# Designing a minibinder for a host attachment protein

An aspartate sits on a strand of the target, near a surface of leucines, lysines and tyrosines. That target is a host attachment protein from unclassified Flavobacteriales, possibly just one domain of it, and the binder is a 66-residue helical minibinder. All structures and binding effects here are a prediction model's presumably reasonable guesses, not measurements.

Target: MNQTGIWIDSKKAVIITFKNKESNTKIIYSGVEGKNRVDGEGKEFGRFGDQFSTLEKKLEKKYQLEIIEYLKEVIKELESTDDLVLFGPAQVKIELKKLIEKDNKLLKKLLDVVDADSMTDNQLVAWVKKYYSI

Starting binder: SLEELRRYVERLKRESAEAYELARADKAAGRDGPPAQARTDRYIALRGAWKIGLRRYEREREEALQ

Predicted starting complex, target first:
Amino acid sequence: MNQTGIWIDSKKAVIITFKNKESNTKIIYSGVEGKNRVDGEGKEFGRFGDQFSTLEKKLEKKYQLEIIEYLKEVIKELESTDDLVLFGPAQVKIELKKLIEKDNKLLKKLLDVVDADSMTDNQLVAWVKKYYSI
Amino acid sequence: SLEELRRYVERLKRESAEAYELARADKAAGRDGPPAQARTDRYIALRGAWKIGLRRYEREREEALQ
């Protein structure tokens, strides 16, 4: 019986699996950099707005594609678990939930989706242990 | 008591199955607004409670058998 909790944001997914009261932690980094710095300076140039708006759209599309690829990698790590809980602070958790809802095999594993702020590694393990009453 | 826990787990199983059918009906009808999302969220919550309760029941039953 593998019982998994995953803390996820746009930068990393921390996957904590308990089997026979022993924990194992895997981390997947998204590789996605933070917001690109186009919009702050481009917003002041009205007559160049179409040019900066086009660049902003391209960067946003690139960001979305990178997030999708990151979430697909995360999903592969979840296929072997029996039970799954998602927690974390960010919209990325909700996007992961949407992908899970499309796959009945994964949806059957999903027990909860919980808002949670950033935690230390020890706090993440403790959170999952408490959730499953281990 | 162990019997009370067993009954609780069986009730959650039934409620989870009922919630699943409501959520499935939403998907079959193409409903995806806030009421449909609430039914899906209720299914997830009931299934989670059922599975956690079942694990607890199995653990306590095994301890009682020694």

Each round mutates the parent sequence, meaning the best binder so far.

## The binder's two helices

Problem: Round 1 makes Q37E and R55E in helix 2. The starting binder has no reliable placement, so the old residues have no known partners. Can you say whether the variant attaches better?

Solution: No, it is predicted to attach less well. It also lacks a dependable pose, so contacts cannot explain the decline.

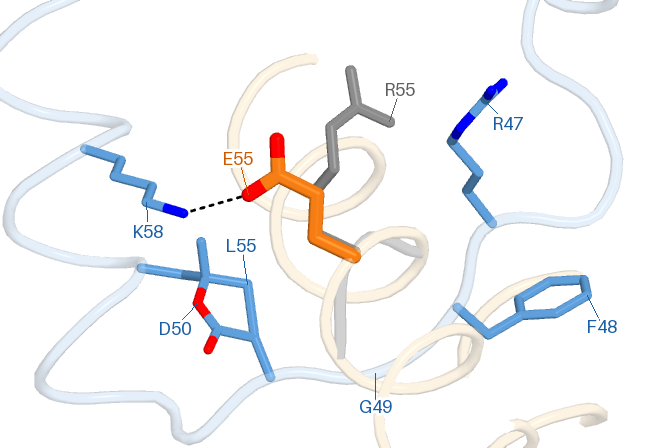
R55E, overlaid near target Arg47, Phe48 and Asp50, with the old side chain gray, the new one orange and target residues blue, as in all close-ups. In every panel, a dashed line is a polar contact in that particular model; the discussion ignores those that don't recur across predictions.

Problem: Round 2 makes E4R in helix 1 with K51R and R55L in helix 2, again without known partners. Would this variant bind more weakly or more strongly?

Solution: More weakly, the model suggests. Its placement stays uncertain, and no single mutation can be blamed.

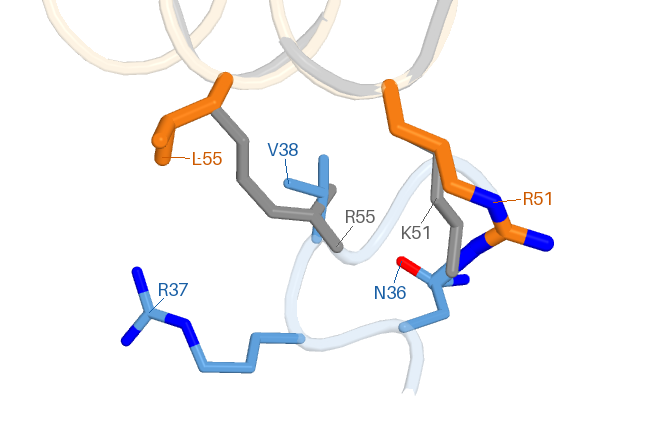
R55L and K51R, overlaid near target Asn36, Arg37 and Val38.

Problem: Round 3 makes K27L in helix 1 with I44A and R59M in helix 2, none with established contacts. Is this an improvement?

Solution: No, a predicted regression. There is still no trustworthy interface to interpret.

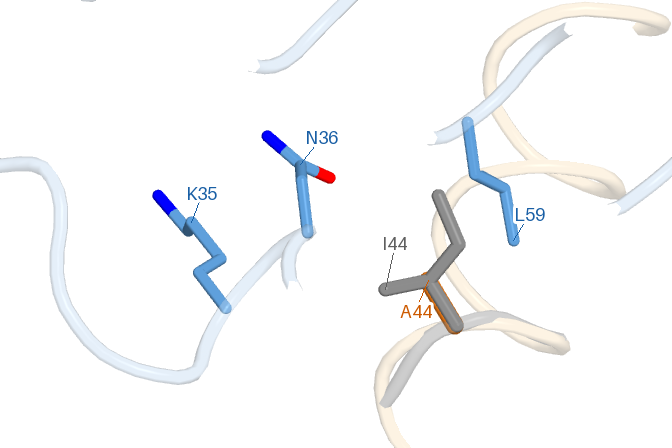
I44A, overlaid near target Lys35, Asn36 and Leu59.

Problem: Round 4 makes S16E and R24E in helix 1 with I52R in helix 2, on the same unplaced parent sequence. Is the binder improved?

Solution: It appears so, with a large predicted gain, and this becomes the parent sequence. The binder now settles into a pose. Its Glu24 hydrogen-bonds to target Asn104, its Arg52 grazes target Asp112 and Tyr131, and its Glu16 has no steady partner. Removing a positive charge at 24 may suit this lysine-bearing target helix, but the three mutations cannot be separated.

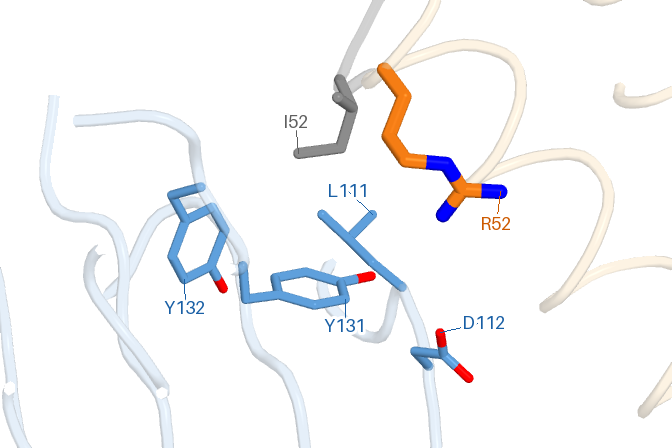
I52R beside target Leu111, Asp112, Tyr131 and Tyr132.

## The target's tyrosine pair

Problem: Round 5 makes R52W, replacing the arginine that grazes target Asp112 and Tyr131. What happens to affinity?

Solution: Predicted affinity falls sharply. The tryptophan rests against target Ser133 instead. A flexible, positive side chain probably suits the neighborhood of an aspartate better than a hydrophobic one.

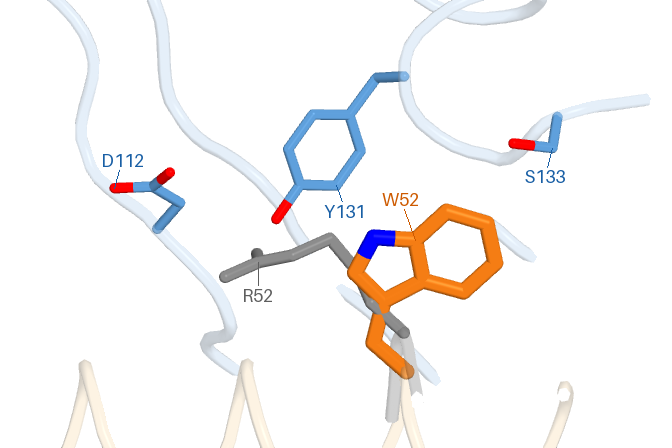
R52W with target Asp112, Tyr131 and Ser133.

Problem: Round 6 makes R55L, where the arginine lies against target Tyr132. Can you tell whether attachment improves?

Solution: No, modelled attachment worsens. The leucine only brushes target Gln3 and Tyr132, and binder Tyr20 loses its hydrogen bond to target Asn104. Leucine may be too short to fill arginine's place.

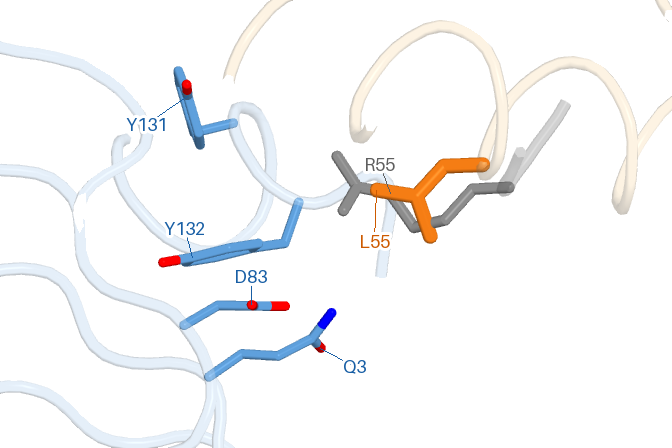
R55L with target Gln3, Asp83, Tyr131 and Tyr132.

## Asp83 and the neighboring leucines

Problem: Round 7 makes K51R. The lysine forms a salt bridge with target Asp83 and packs against target Leu111. Would binding be weaker or stronger?

Solution: Stronger, by prediction, and Arg51 joins the parent sequence. Both contacts persist, so the reason is inferred: arginine's broad guanidinium group may pair better with the carboxylate. K51R also appears in round 2, but with other mutations and on an unplaced binder.

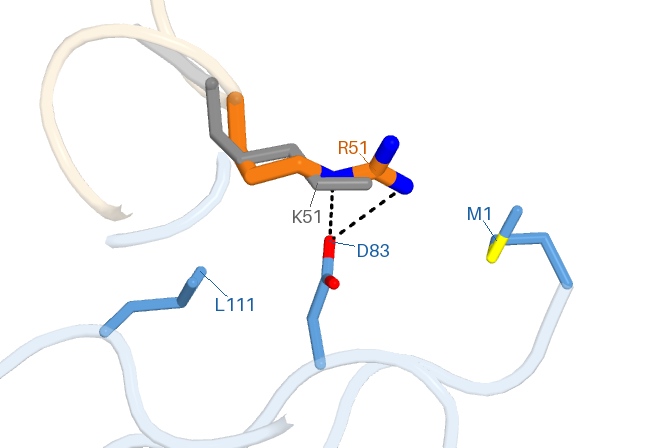
K51R with target Met1, Asp83 and Leu111.

Problem: Round 8 makes D41P, I44E and R55K in helix 2. Binder Asp41 forms a salt bridge with target Lys97, close to the like-charged Glu101. Binder Ile44 nestles against target Leu107, Leu110 and Leu111. Binder Arg55 now pairs with target Asp83, lies on Tyr132 and hydrogen-bonds to its backbone. Does the variant represent an improvement?

Solution: No, a large predicted regression, with no reliable pose. Proline can disrupt a helix, and a charge among leucines is costly, but neither effect is isolated.

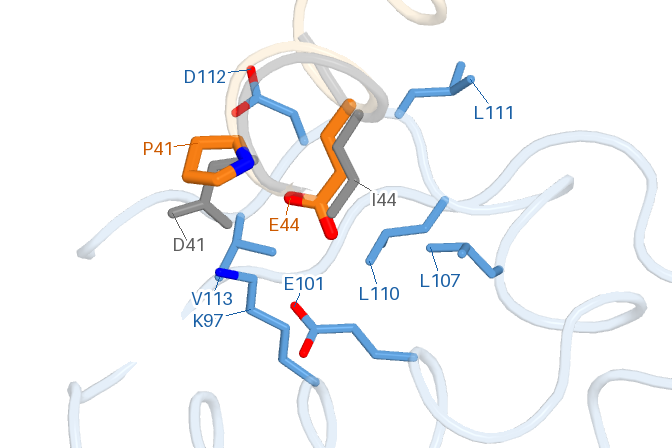
I44E and D41P, overlaid near target Lys97, Glu101, Leu107, Leu110 and Leu111.

Problem: Round 9 makes E21A, at a helix 1 position without steady contacts, and R55L, replacing the arginine that engages target Asp83 and Tyr132. Is the binder improved?

Solution: It appears not; predicted binding worsens greatly. Ala21 has no steady partner, and Leu55 rests on target Met1. Losing the salt bridge and backbone hydrogen bond is the likely cause, consistent with round 6.

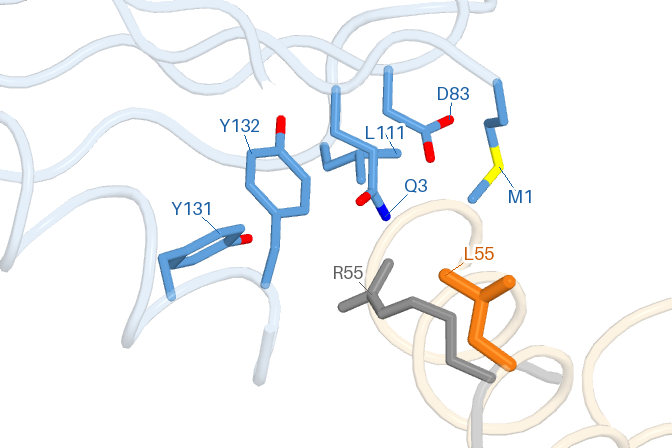
R55L with target Met1, Asp83 and Tyr132.

## The interface's margins

Problem: Round 10 makes L54Q in helix 2, where the leucine has no steady target contact. What happens to affinity?

Solution: Computed affinity falls. The glutamine has no steady contact either, so the interface offers no explanation. Leucine may help hold the binder's own helices together.

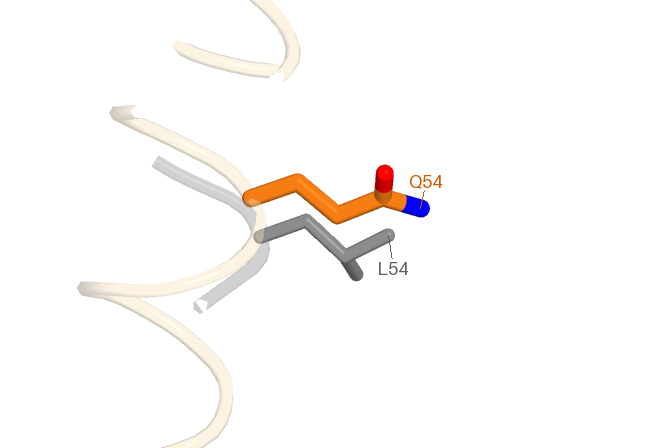
L54Q, with no target residue near enough to draw.

Problem: Round 11 makes Y8R, at a helix 1 position with no lasting partner, and R55L, again replacing the link to target Asp83 and Tyr132. Can you say whether it attaches better?

Solution: No, it is expected to attach far less well. Binder Arg8 finds no partner and Leu55 merely skims target Gln3, although binder Arg51 gains packing against target Asp83. Leucine at 55 is again suspect, but Y8R may contribute.

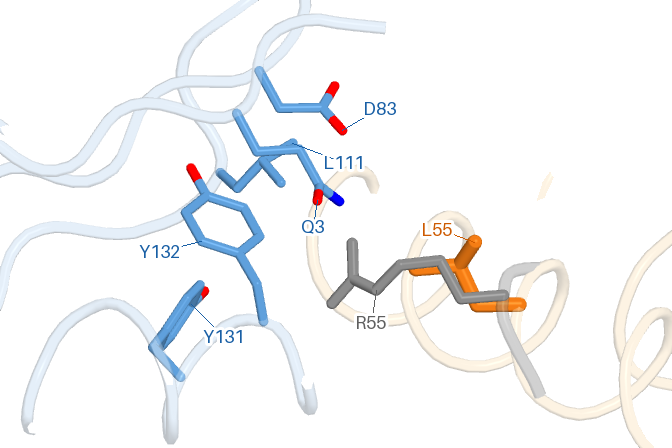
R55L with target Gln3, Asp83 and Tyr132.

## From Asn104 to Leu111 on the target

Problem: Round 12 makes E24D, R47N and R51M. Binder Glu24 hydrogen-bonds to target Asn104. Binder Arg47, in helix 2, hydrogen-bonds to the backbone of target Lys108 and packs against Lys108 and Leu111. Binder Arg51 holds target Asp83 and Leu111. Would binding be weaker or stronger?

Solution: Much weaker, most likely, as the model no longer places the binder reliably. Shorter side chains at 24 and 47 may miss their partners, and methionine cannot form a salt bridge.

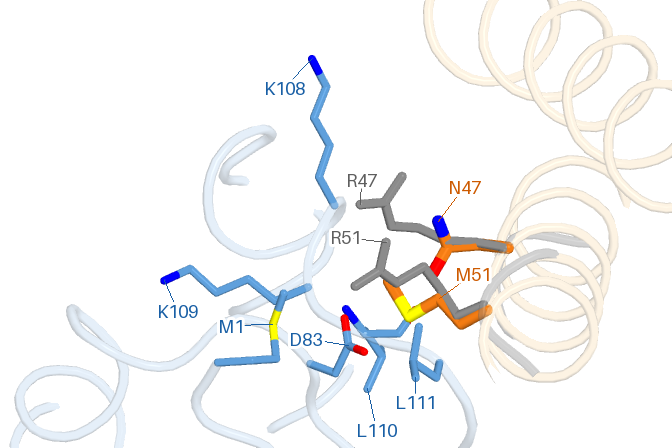
R47N and R51M, overlaid near target Asp83, Lys108 and Leu111.

Problem: Round 13 makes Y43V and R51Y in helix 2. Binder Tyr43 leans on target Leu107, and Arg51 engages target Asp83 and Leu111. Is this an improvement?

Solution: No, a large predicted regression. Val43 loses steady contact, while Tyr51 packs against target Leu111, Tyr131 and Tyr132. Binder Thr40 gains packing on target Leu107, and binder Ile44 on target Lys97 and Glu101, but binder Tyr20 and Arg47 lose their hydrogen bonds. The new packing apparently cannot replace the lost contacts, including the salt bridge.

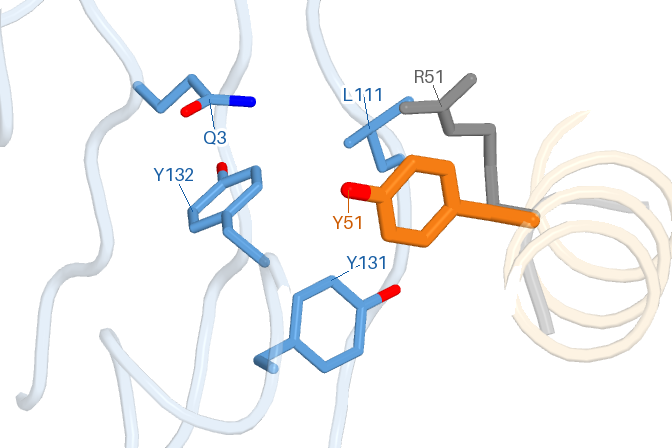
R51Y, overlaid near target Leu111, Tyr131 and Tyr132.

## Across both binder helices

Problem: Round 14 makes E21A in helix 1 and G53E in helix 2. Neither old residue touches the target steadily. Is the binder improved?

Solution: It appears so in the prediction, and both mutations enter the parent sequence. Neither new residue has a steady partner, so contacts do not explain the gain. Alanine favors helices and glycine tends to loosen them, so the pair may stabilize the fold.

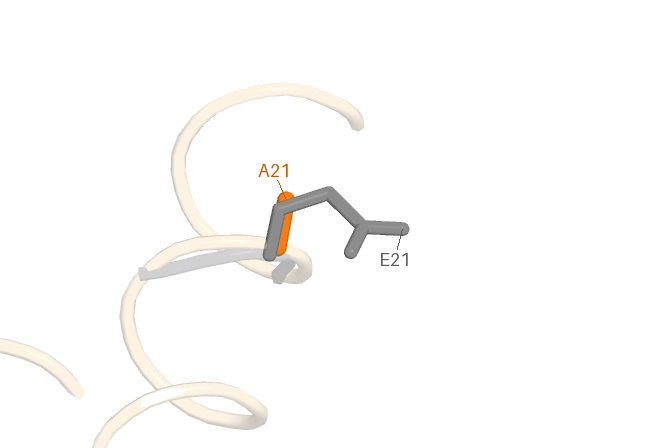
E21A, with no target residue near enough to draw.

Problem: Round 15 makes Y43M, G48A and R55M in helix 2. Binder Tyr43 leans on target Leu107, and Gly48 grazes target Leu111. Binder Arg55 now hydrogen-bonds to the backbone of target Tyr131 and Tyr132 while lying against Tyr132. What happens to affinity?

Solution: Predicted affinity falls steeply, and the pose becomes uncertain. Methionine cannot supply arginine's hydrogen bonds, and alanine may crowd target Leu111, though the causes remain entangled.

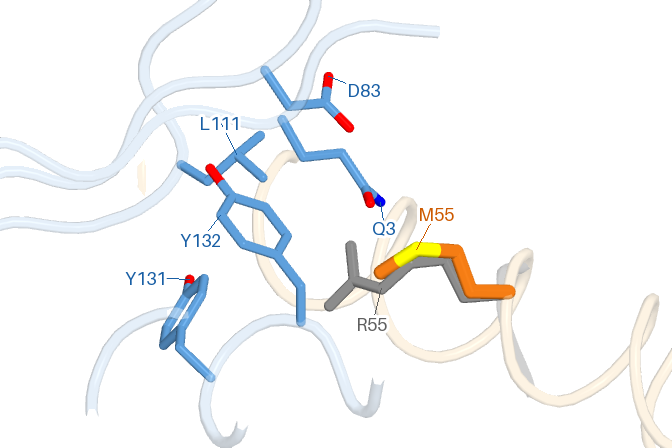
R55M, overlaid near target Asp83, Tyr131 and Tyr132.

Problem: Round 16 makes D41S, R47Q and R51I. Binder Asp41 pairs with target Lys97 near Glu101, Arg47 holds target Lys108 and Leu111, and Arg51 holds target Asp83 and Leu111. Can you tell whether attachment improves?

Solution: No, modelled attachment is far poorer. Ser41 hydrogen-bonds to target Lys97, Gln47 hydrogen-bonds to the backbone of target Leu107, Lys108 and Leu110 while packing on Lys108, and Ile51 keeps only target Leu111. Binder Arg52 gains a hydrogen bond to target Tyr131, and binder Arg55 reaches target Met1 and Asp83. However, binder Tyr20 and Glu24 release target Asn104, and Tyr20 leaves target Lys108. These losses, with the salt bridges at 41 and 51, probably outweigh the gains.

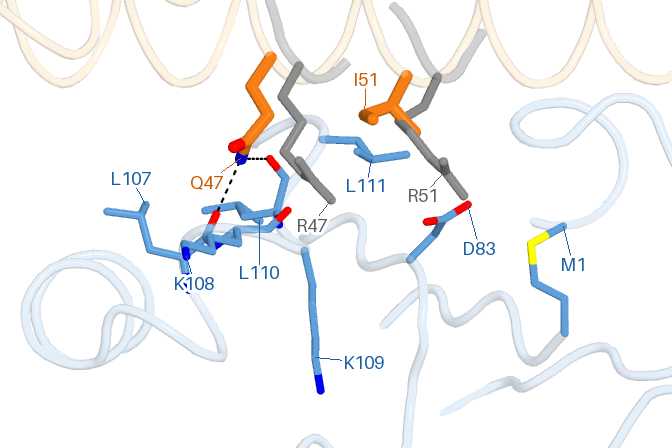
R47Q and R51I with target Asp83, Leu107, Lys108 and Leu111.

## What this target wants

The best design comes from round 14 and carries S16E, E21A, R24E, K51R, I52R and G53E. It has a confidently modelled interface and is predicted to bind far better than the start.

Final binder: SLEELRRYVERLKREEAEAYALAEADKAAGRDGPPAQARTDRYIALRGAWRRELRRYEREREEALQ

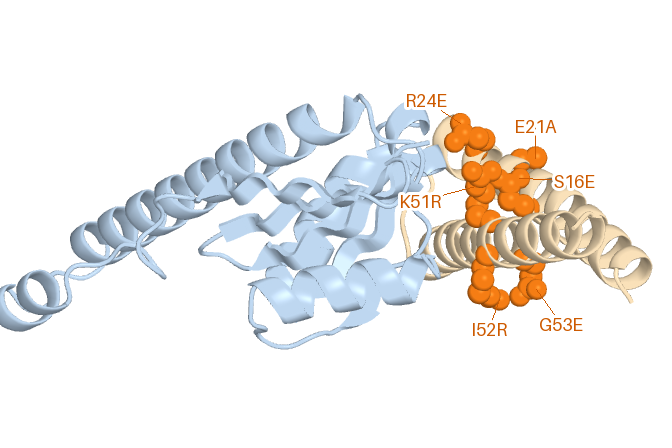
The final complex, with the target pale blue, the binder pale orange and side chains that differ from the start as orange spheres.

The predictions favor a hydrophobic center, with binder Tyr43 and Ile44 against the target's leucines, flanked by long, positive side chains. Binder Arg47 reaches the backbone of target Lys108, Arg51 pairs with target Asp83, Arg52 suits the edge near target Asp112, and Arg55 engages the target's tyrosine pair. Single mutations support the arginines at 51, 52 and 55.

At the other end, the favored design is largely polar. Binder Tyr20, Glu24 and Lys27 hydrogen-bond to target Asn104, binder Lys27, Gln37 and Thr40 meet target Glu101, and binder Asp41 pairs with target Lys97. Away from the target, the predictions favor keeping Leu54 and combining Ala21 with Glu53.

They disfavor tryptophan at 52, leucine at 55 and glutamine at 54. Uncharged residues at 51, shorter ones at 43 or 47, proline at 41 and a charge at 44 also look worth avoiding, though these are tested only in combination.